# Mutating a minibinder against a RimI-like acetylase

An arginine near the end of a target helix stood out at this site, with a loop and a helix of the binder gathered around it. The target was a ribosomal protein S18 acetylase RimI-like enzyme from Geodermatophilales, possibly a single domain of it. The binder had 63 residues and three helices.

Target sequence: MTVRIAAPYDIDALGAFVRAVPEPERAFYKDNGTDDELAQRWSESDPLRLISVRDDGAIRGIIGIRRGQGQSAHVGEIMLVVHPAHRRQGVASELVKAAMVEAMRAGITHIFVEVTANQQSMIDMFRTLGFTGEALLRGFIKEADGQLVDLIMLTNRVEENWAAANAVGLDLDGELE

Starting binder: MKEKRVKKLEKVAEKFKDPKTKKEYEDLIEYFKGLEFESDKQQKGVFFFVLNMIINSLLAERQ

Predicted structure:
């Protein structure tokens, strides 16, 4: 698997990644700073960050899970950026799958992501992974050209779902307690 | 317990028709298999998260 947790030794590759991703396309990662500041922060282990890495060491994308504070410490927010040259190649899906595994291992049981309504392929990918629409916030995003776009909050949480397992022929005896 | 859970995940992932999707979930199952867990409760929670992703992807494939 080409996905792994980001580490401090990735800082040079992260620097190259930040420089290659146009600023409007990474603004929704909810992290600001110079390219060097971003590369430094993204190489750190808090919040949880995973990267998709090519055989030559170049980074295809990064996902972060920002843990909630206080009474929401069981909640995680997905922040995701894929290199423009690697879009529509399954990178986002692989990152989200691995990040959800790592988030659950860290005690996060409720996960959400904010996507703009015009990102239909991302919305479809999240729905395929079990996310559902929780909120629609009309006009909450202003794009670089000044146009207003709706914001969608998609959520997912751990469920023990006996009925769905039966629909695909899986026996879960011993797991549901 | 992990070996039984891995086998259950592999069994469900065999149902994918799209070989690319199947490969992606096989890789995720190998990722799960390689993780160390502090408790059975932790492993069970992660198991259900992976299972739910596979099931939802299978249901989407059938549409």
């Amino acid at each position: 698997m080409t996905v792994r947790i980001a580490a401090p030794y990735d800082i040079d590759a992260l620097g190259a990644f930040v420089r290659a991703v146009p600023e409007p396309e990474r603004a929704f990662y909810k992290d600001n700073g110079t390219d060097d500041e971003l590369a430094q922060r993204w190489s750190e282990s808090d919040p949880l960050r995973l990267i998709s890495v090519r055989d030559d060491g170049a980074i295809r994308g990064i996902i972060g899970i920002r843990r909630g504070q206080g009474q929401s410490a069981h909640v995680g927010e997905i922040m995701l950026v894929v290199h423009p040259a690697h879009r529509r190649q399954g990178v986002a899906s692989e990152l989200v799958k691995a990040a959800m595994v790592e988030a659950m291992r860290a005690g996060i049981t409720h996960i959400f992501v904010e996507v703009t309504a015009n990102q239909q392929s991302m919305i479809d990918m999240f729905r395929t992974l079990g996310f559902t629409g929780e909120a629609l916030l009309r006009g909450f995003i202003k794009e670089a050209d000044g146009q207003l776009v709706d914001l969608i909050m998609l959520t997912n949480r751990v469920e023990e779902n006996w009925a769905a397992a039966n629909a695909v022929g899986l026996d879960l005896d011993g797991e549901l307690e | 317990m992990k070996e039984k859970r891995v086998k259950k995940l592999e069994k469900v992932a065999e149902k994918f028709k799209d070989p690319k999707t199947k490969k992606e979930y096989e890789d995720l199952i190998e990722y799960f298999k390689g993780l160390e867990f502090e408790s059975d409760k932790q492993q069970k929670g992660v198991f259900f998260f992976v299972l739910n992703m596979i099931i939802n992807s299978l249901l989407a494939e059938r549409q």

All structures and outcomes here were computed, with nothing measured experimentally. Each step mutated the parent, meaning the best binder so far, and was compared with it.

## Step 1: Phe47 to Trp and Met53 to Phe

Logged Phe47 to Trp with Met53 to Phe. Predicted affinity fell sharply. Both sat in helix 3, where Trp47 kept target Glu175 but lost Leu172, and Phe53 added target Leu129 to methionine's contacts with Lys97 and Met100. The extra bulk may have unsettled the fit, though neither mutation could be blamed alone.

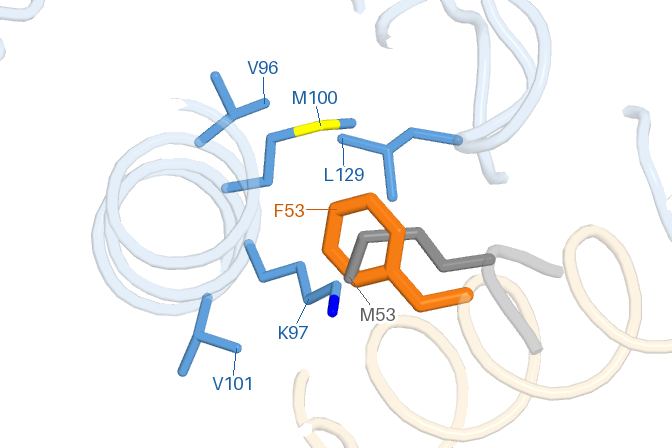
Met53 to Phe near target Lys97, Met100 and Leu129, with the old side chain gray, the new one orange and target residues blue. In every panel, a dashed line is a polar contact in that particular model; the text follows the consensus of the predictions, so the two can differ.

## Step 2: Leu28 to Phe

The Leu28 to Phe variant was predicted to bind worse. In helix 2, the ring kept leucine's packing on target Lys97 and reached Val101, but binder Glu24 lost its salt bridge to Lys97. The larger side chain may have disturbed that neighboring charge pair.

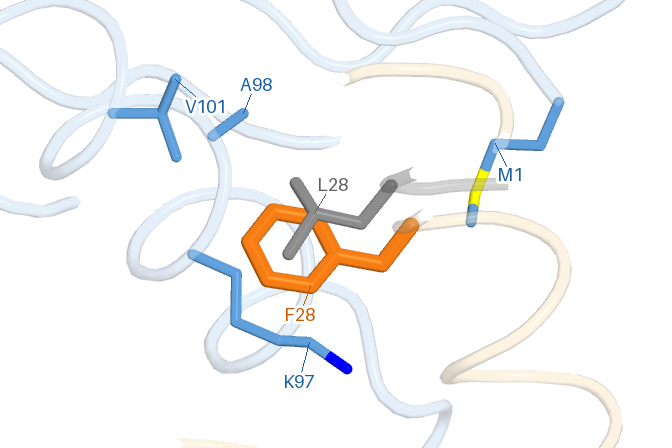
Leu28 to Phe near target Lys97, Ala98 and Val101.

## Step 3: Phe47 to Tyr

The binder bearing Phe47 to Tyr was modelled to engage less tightly than the parent. Phenylalanine had rested on target Leu172 and Glu175, whereas tyrosine only grazed Glu175. Tryptophan had also lost Leu172, suggesting little tolerance here for a larger, more polar ring.

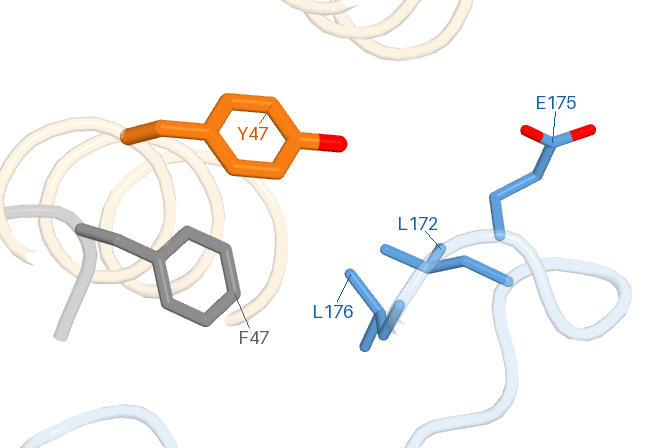
Phe47 to Tyr near target Leu172, Glu175 and Leu176.

## Step 4: Glu24 to Lys

Logged Glu24 to Lys. Predicted affinity dropped steeply. This helix 2 glutamate had formed a salt bridge with target Lys97, and the mutant could not be placed reliably on the target. Replacing attraction with two facing positive charges was a likely cause.

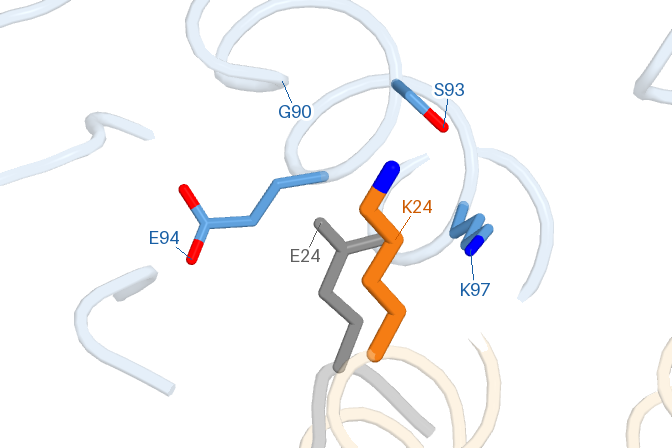
Glu24 to Lys near target Ser93, Glu94 and Lys97.

## Step 5: Lys20 to Asn

The Lys20 to Asn variant was expected to bind about as well as the parent, which was retained. The helix 2 lysine had only brushed target Gln89 and Gly90, and asparagine made no consistent contact. This peripheral position apparently contributed little.

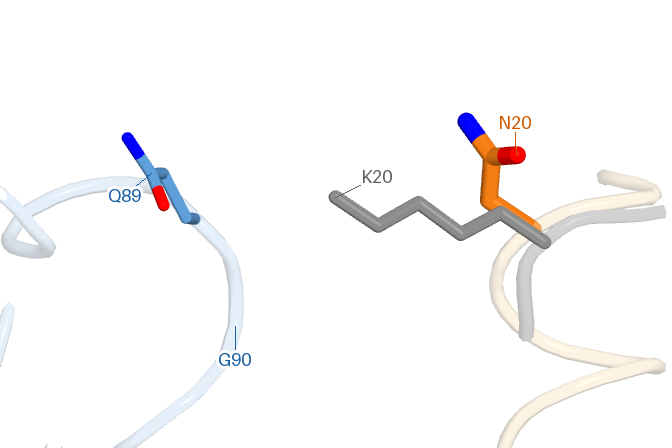
Lys20 to Asn near target Gln89 and Gly90.

## Step 6: Arg5 to Lys

With Arg5 to Lys, the binder was predicted to hold the target less tightly. In helix 1, arginine had packed against target Glu175 and formed a salt bridge with it, while lysine found no stable partner. The charge was unchanged, so arginine's reach and broad guanidinium group probably mattered.

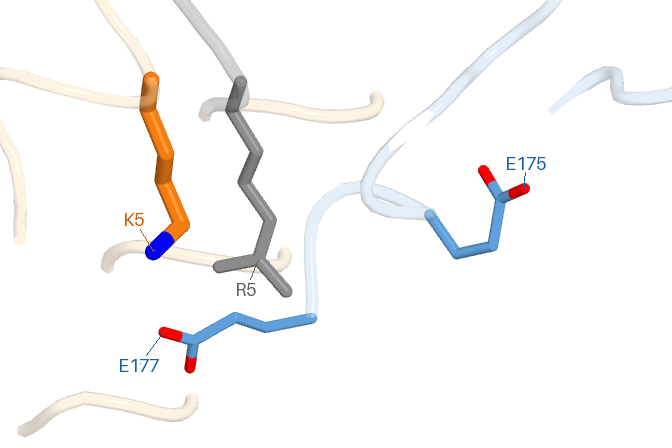
Arg5 to Lys near target Glu175 and Glu177.

## Step 7: Phe48 to Lys and Phe49 to Leu

Logged Phe48 to Lys with Phe49 to Leu. Predicted affinity improved, and this became the parent. In helix 3, Phe48 had lain against the target's acidic Glu160 and Glu175. Lysine formed a salt bridge with Glu160, packed on target Leu176 and hydrogen-bonded to its backbone.

Leu49 kept target Met100, Met104 and Val158, gave up Ile111 and Arg157, and added Val101. A cation plausibly suited the acidic patch and leucine the hydrophobic one, but their contributions were not separated.

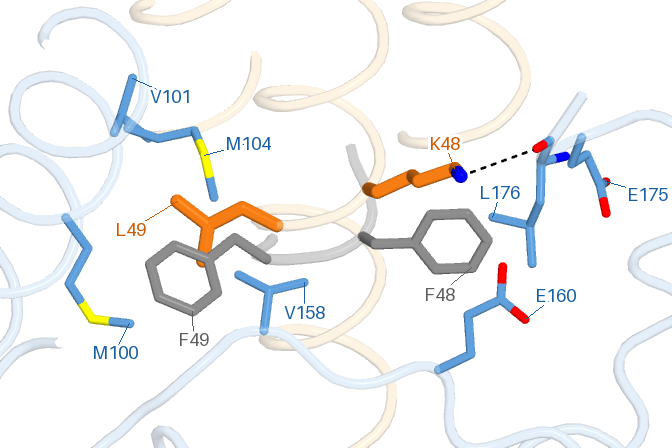
Phe48 to Lys and Phe49 to Leu near target Met100, Met104, Glu160 and Leu176.

## Step 8: Phe37 to Val

The Phe37 to Val variant was predicted to bind far worse. Both versions of this loop residue packed on target Arg105, so the contacts did not explain so large a loss. An aromatic face may have covered the arginine better, or supported the binder's own loop.

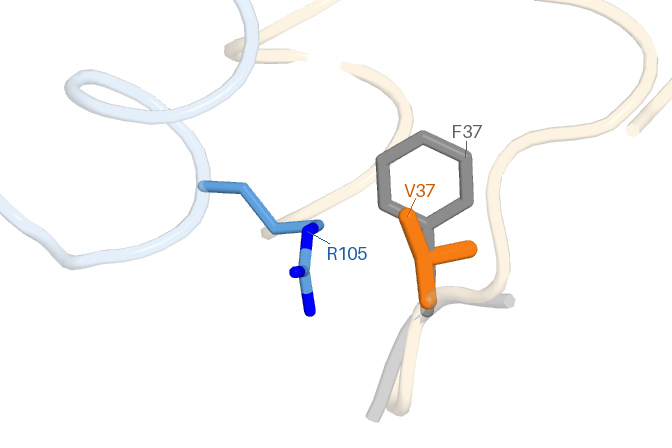
Phe37 to Val beside target Arg105.

## Step 9: Tyr31 to Val and Asn56 to Leu

The binder bearing Tyr31 to Val and Asn56 to Leu was modelled to engage far less tightly. No dependable binding arrangement emerged. Tyr31 in helix 2 had packed on target Ala98, Val101 and Glu102 and hydrogen-bonded to Glu102, while Asn56 in helix 3 had only skimmed the target. Losing the ring and hydroxyl seemed the likelier cause, though this was not isolated.

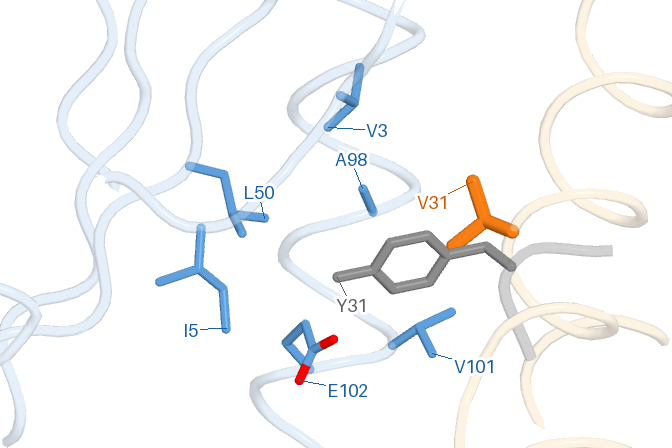
Tyr31 to Val near target Ala98, Val101 and Glu102.

## Step 10: Tyr31 to Trp

Logged Tyr31 to Trp. Predicted affinity worsened. Tryptophan still hydrogen-bonded to target Glu102, but left Ala98 and Val101 for Val3, Arg4 and Leu50 on the target's strands. Tyrosine's size appeared better matched to the helix surface.

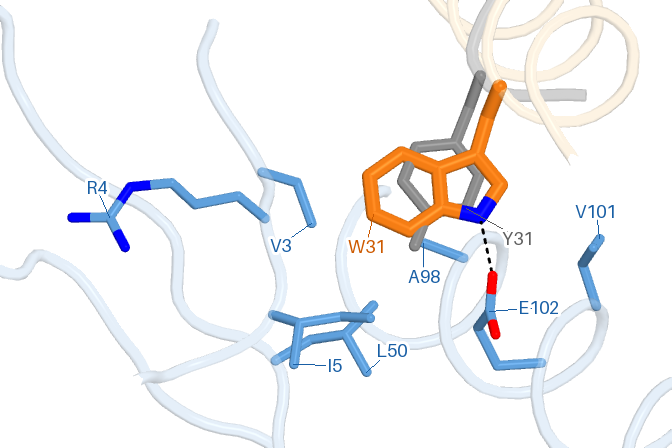
Tyr31 to Trp near target Val3, Arg4, Leu50 and Glu102.

## Step 11: Glu36 to Tyr and Val46 to Met

The variant with Glu36 to Tyr and Val46 to Met was expected to bind much worse. Its position on the target was uncertain. In the parent, the loop backbone at Glu36 had hydrogen-bonded to target Arg105, and Val46 in helix 3 had nestled against target Val101, Met104 and Arg105. Either larger side chain could have disrupted this region.

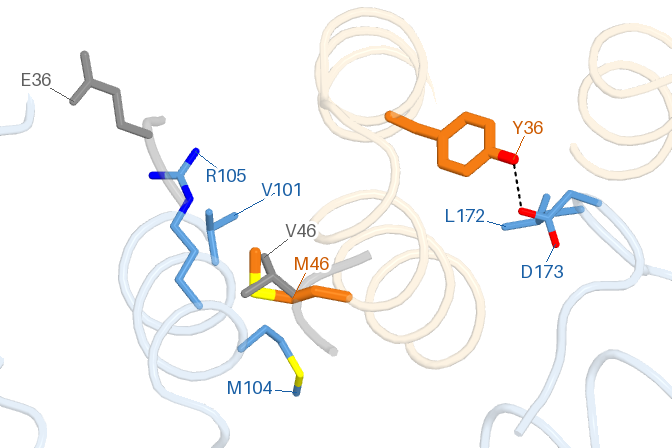
Glu36 to Tyr and Val46 to Met near target Val101, Met104 and Arg105.

## Step 12: Val50 to Ile and Ile55 to Val

The binder bearing Val50 to Ile and Ile55 to Val was predicted to engage about as tightly as the parent, and was not kept. In helix 3, Ile50 firmed up a marginal contact with target Val101, while Val55 lost target Ala164 but kept Ala165 and Leu170. The small changes may have cancelled, or each mattered little.

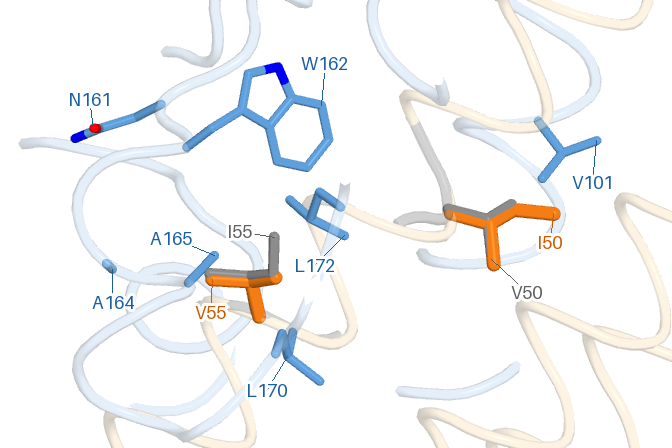
Val50 to Ile and Ile55 to Val near target Val101, Ala164, Ala165 and Leu170.

## Step 13: Glu24 to Arg

Logged Glu24 to Arg. Predicted affinity fell heavily. The salt bridge disappeared, and arginine made only glancing contact with target Gln89, Gly90 and Lys97. Together with the lysine result, this pointed to a preference for negative charge opposite Lys97.

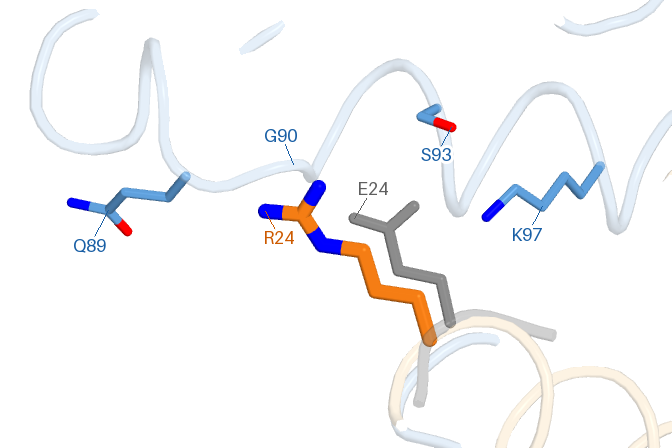
Glu24 to Arg near target Gln89, Gly90 and Lys97.

## Step 14: Gly45 to Lys

The Gly45 to Lys variant was predicted to bind better and became the parent. Glycine in helix 3 had scarcely reached target Met104, whereas lysine packed against it. No salt bridge appeared, so the gain may have come from lysine's hydrocarbon stem or from a steadier helix.

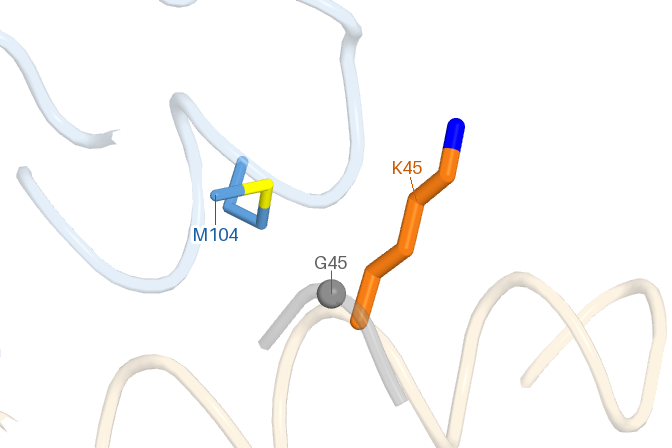
Gly45 to Lys beside target Met104.

## Step 15: Asp27 to Ile

The binder bearing Asp27 to Ile was modelled to engage more tightly and was carried forward. The helix 2 aspartate had sat close to target Glu94, another negative charge. Isoleucine packed on Glu94 and target Val3, probably replacing repulsion with useful nonpolar contact. Nearby, binder Glu24 gained a hydrogen bond to target Ser93, and binder Tyr31 reached target Leu50.

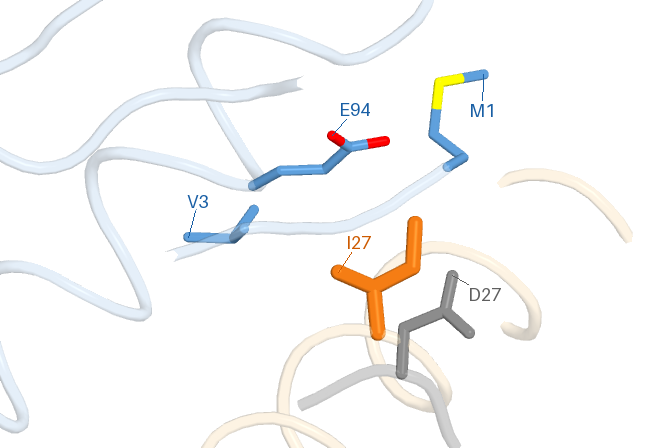
Asp27 to Ile near target Met1, Val3 and Glu94.

## Step 16: Glu36 to Pro

Logged Glu36 to Pro. Predicted affinity declined. The backbone hydrogen bond to target Arg105 survived, leaving the contacts with no explanation to offer. Proline may have strained the loop, or the lost negative charge may have mattered near the arginine.

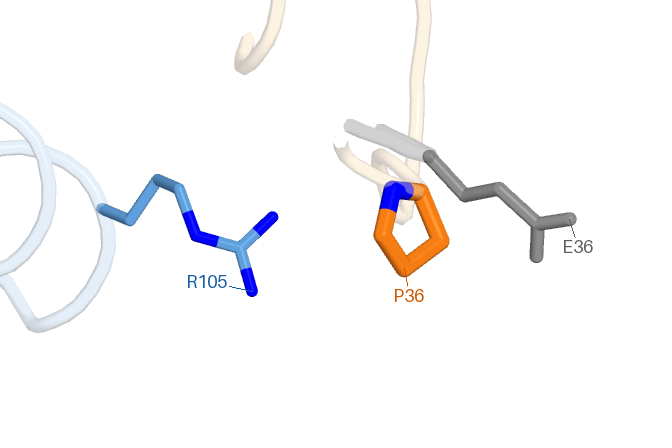
Glu36 to Pro beside target Arg105.

## Step 17: Leu28 to Phe and Val46 to Ile

The variant with Leu28 to Phe and Val46 to Ile was predicted to bind far worse. Ile46 kept valine's partners on the target. Phe28 again added target Val101, while binder Glu24 lost its bonds to target Lys97 and Ser93, and binder Ile27 lost target Val3. This echoed step 2, though Ile46 may have added to the loss.

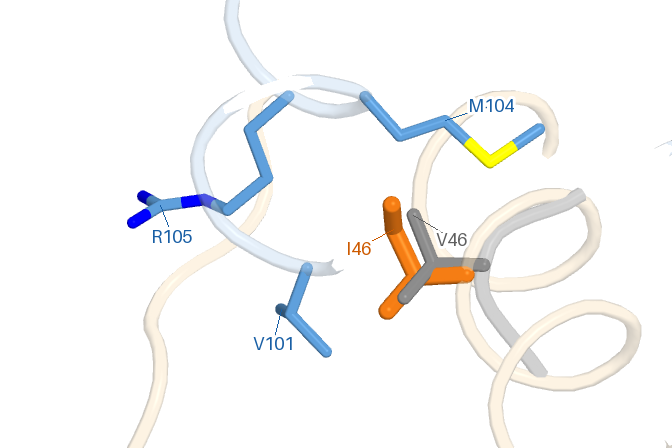
Val46 to Ile near target Val101, Met104 and Arg105.

## Step 18: Leu28 to Phe and Leu59 to Lys

The binder bearing Leu28 to Phe and Leu59 to Lys was expected to engage much less tightly. It had no well-defined placement. Leu28 had packed on target Lys97, and Leu59 in helix 3 on target Ala164 and Val168. A charge on that nonpolar patch may have compounded the cost of Phe28, but was never tested alone.

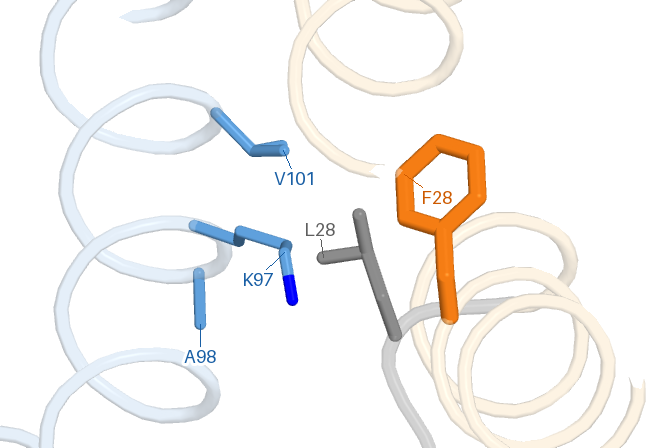
Leu28 to Phe near target Lys97, Ala98 and Val101.

## The resulting binder

The best design came from step 15 and carried Asp27 to Ile, Gly45 to Lys, Phe48 to Lys and Phe49 to Leu. It was predicted to bind far better than the starting binder, with a confidently modelled interface.

Final binder: MKEKRVKKLEKVAEKFKDPKTKKEYEILIEYFKGLEFESDKQQKKVFKLVLNMIINSLLAERQ

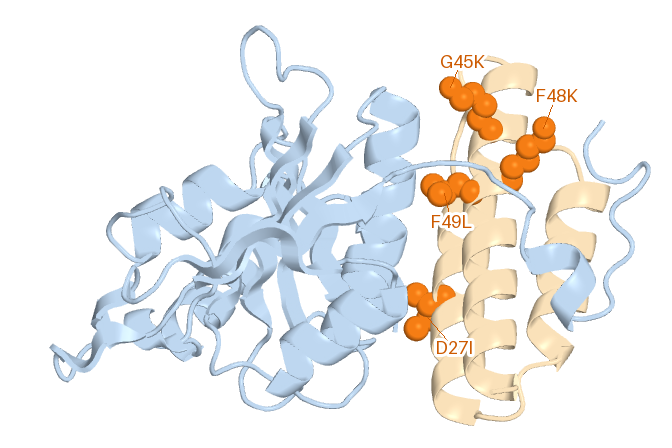
The final complex, with the target pale blue, the binder pale orange and side chains that differ from the start as orange spheres.

## What the target wanted

The predictions favored close complementarity along the target helix from Ser93 to Arg105. Binder position 24 called for an acid opposite target Lys97, position 27 for a nonpolar side chain beside target Val3 and Glu94, and position 28 for leucine over phenylalanine. Tyrosine at 31 combined packing with a hydrogen bond to target Glu102. Around target Arg105, the binder's loop did best with Glu36 and aromatic Phe37.

In binder helix 3, the predictions favored Lys45 against target Met104, and the pairing of Lys48 with Leu49. Lys48 ended up packed on target Glu160, Trp162 and Leu176, without its earlier salt bridge. Binder Val46, Met53 and Leu59 supplied hydrophobic packing, though none was mutated alone. Arg5 and Phe47 outperformed their replacements early on, but were not among the final model's main contacts.

The predictions argued against like charges facing target Lys97 or Glu94, larger rings at binder positions 28, 31 and 47, and proline at 36 or valine at 37. Reaching additional target residues did not help when established interactions were lost along the way.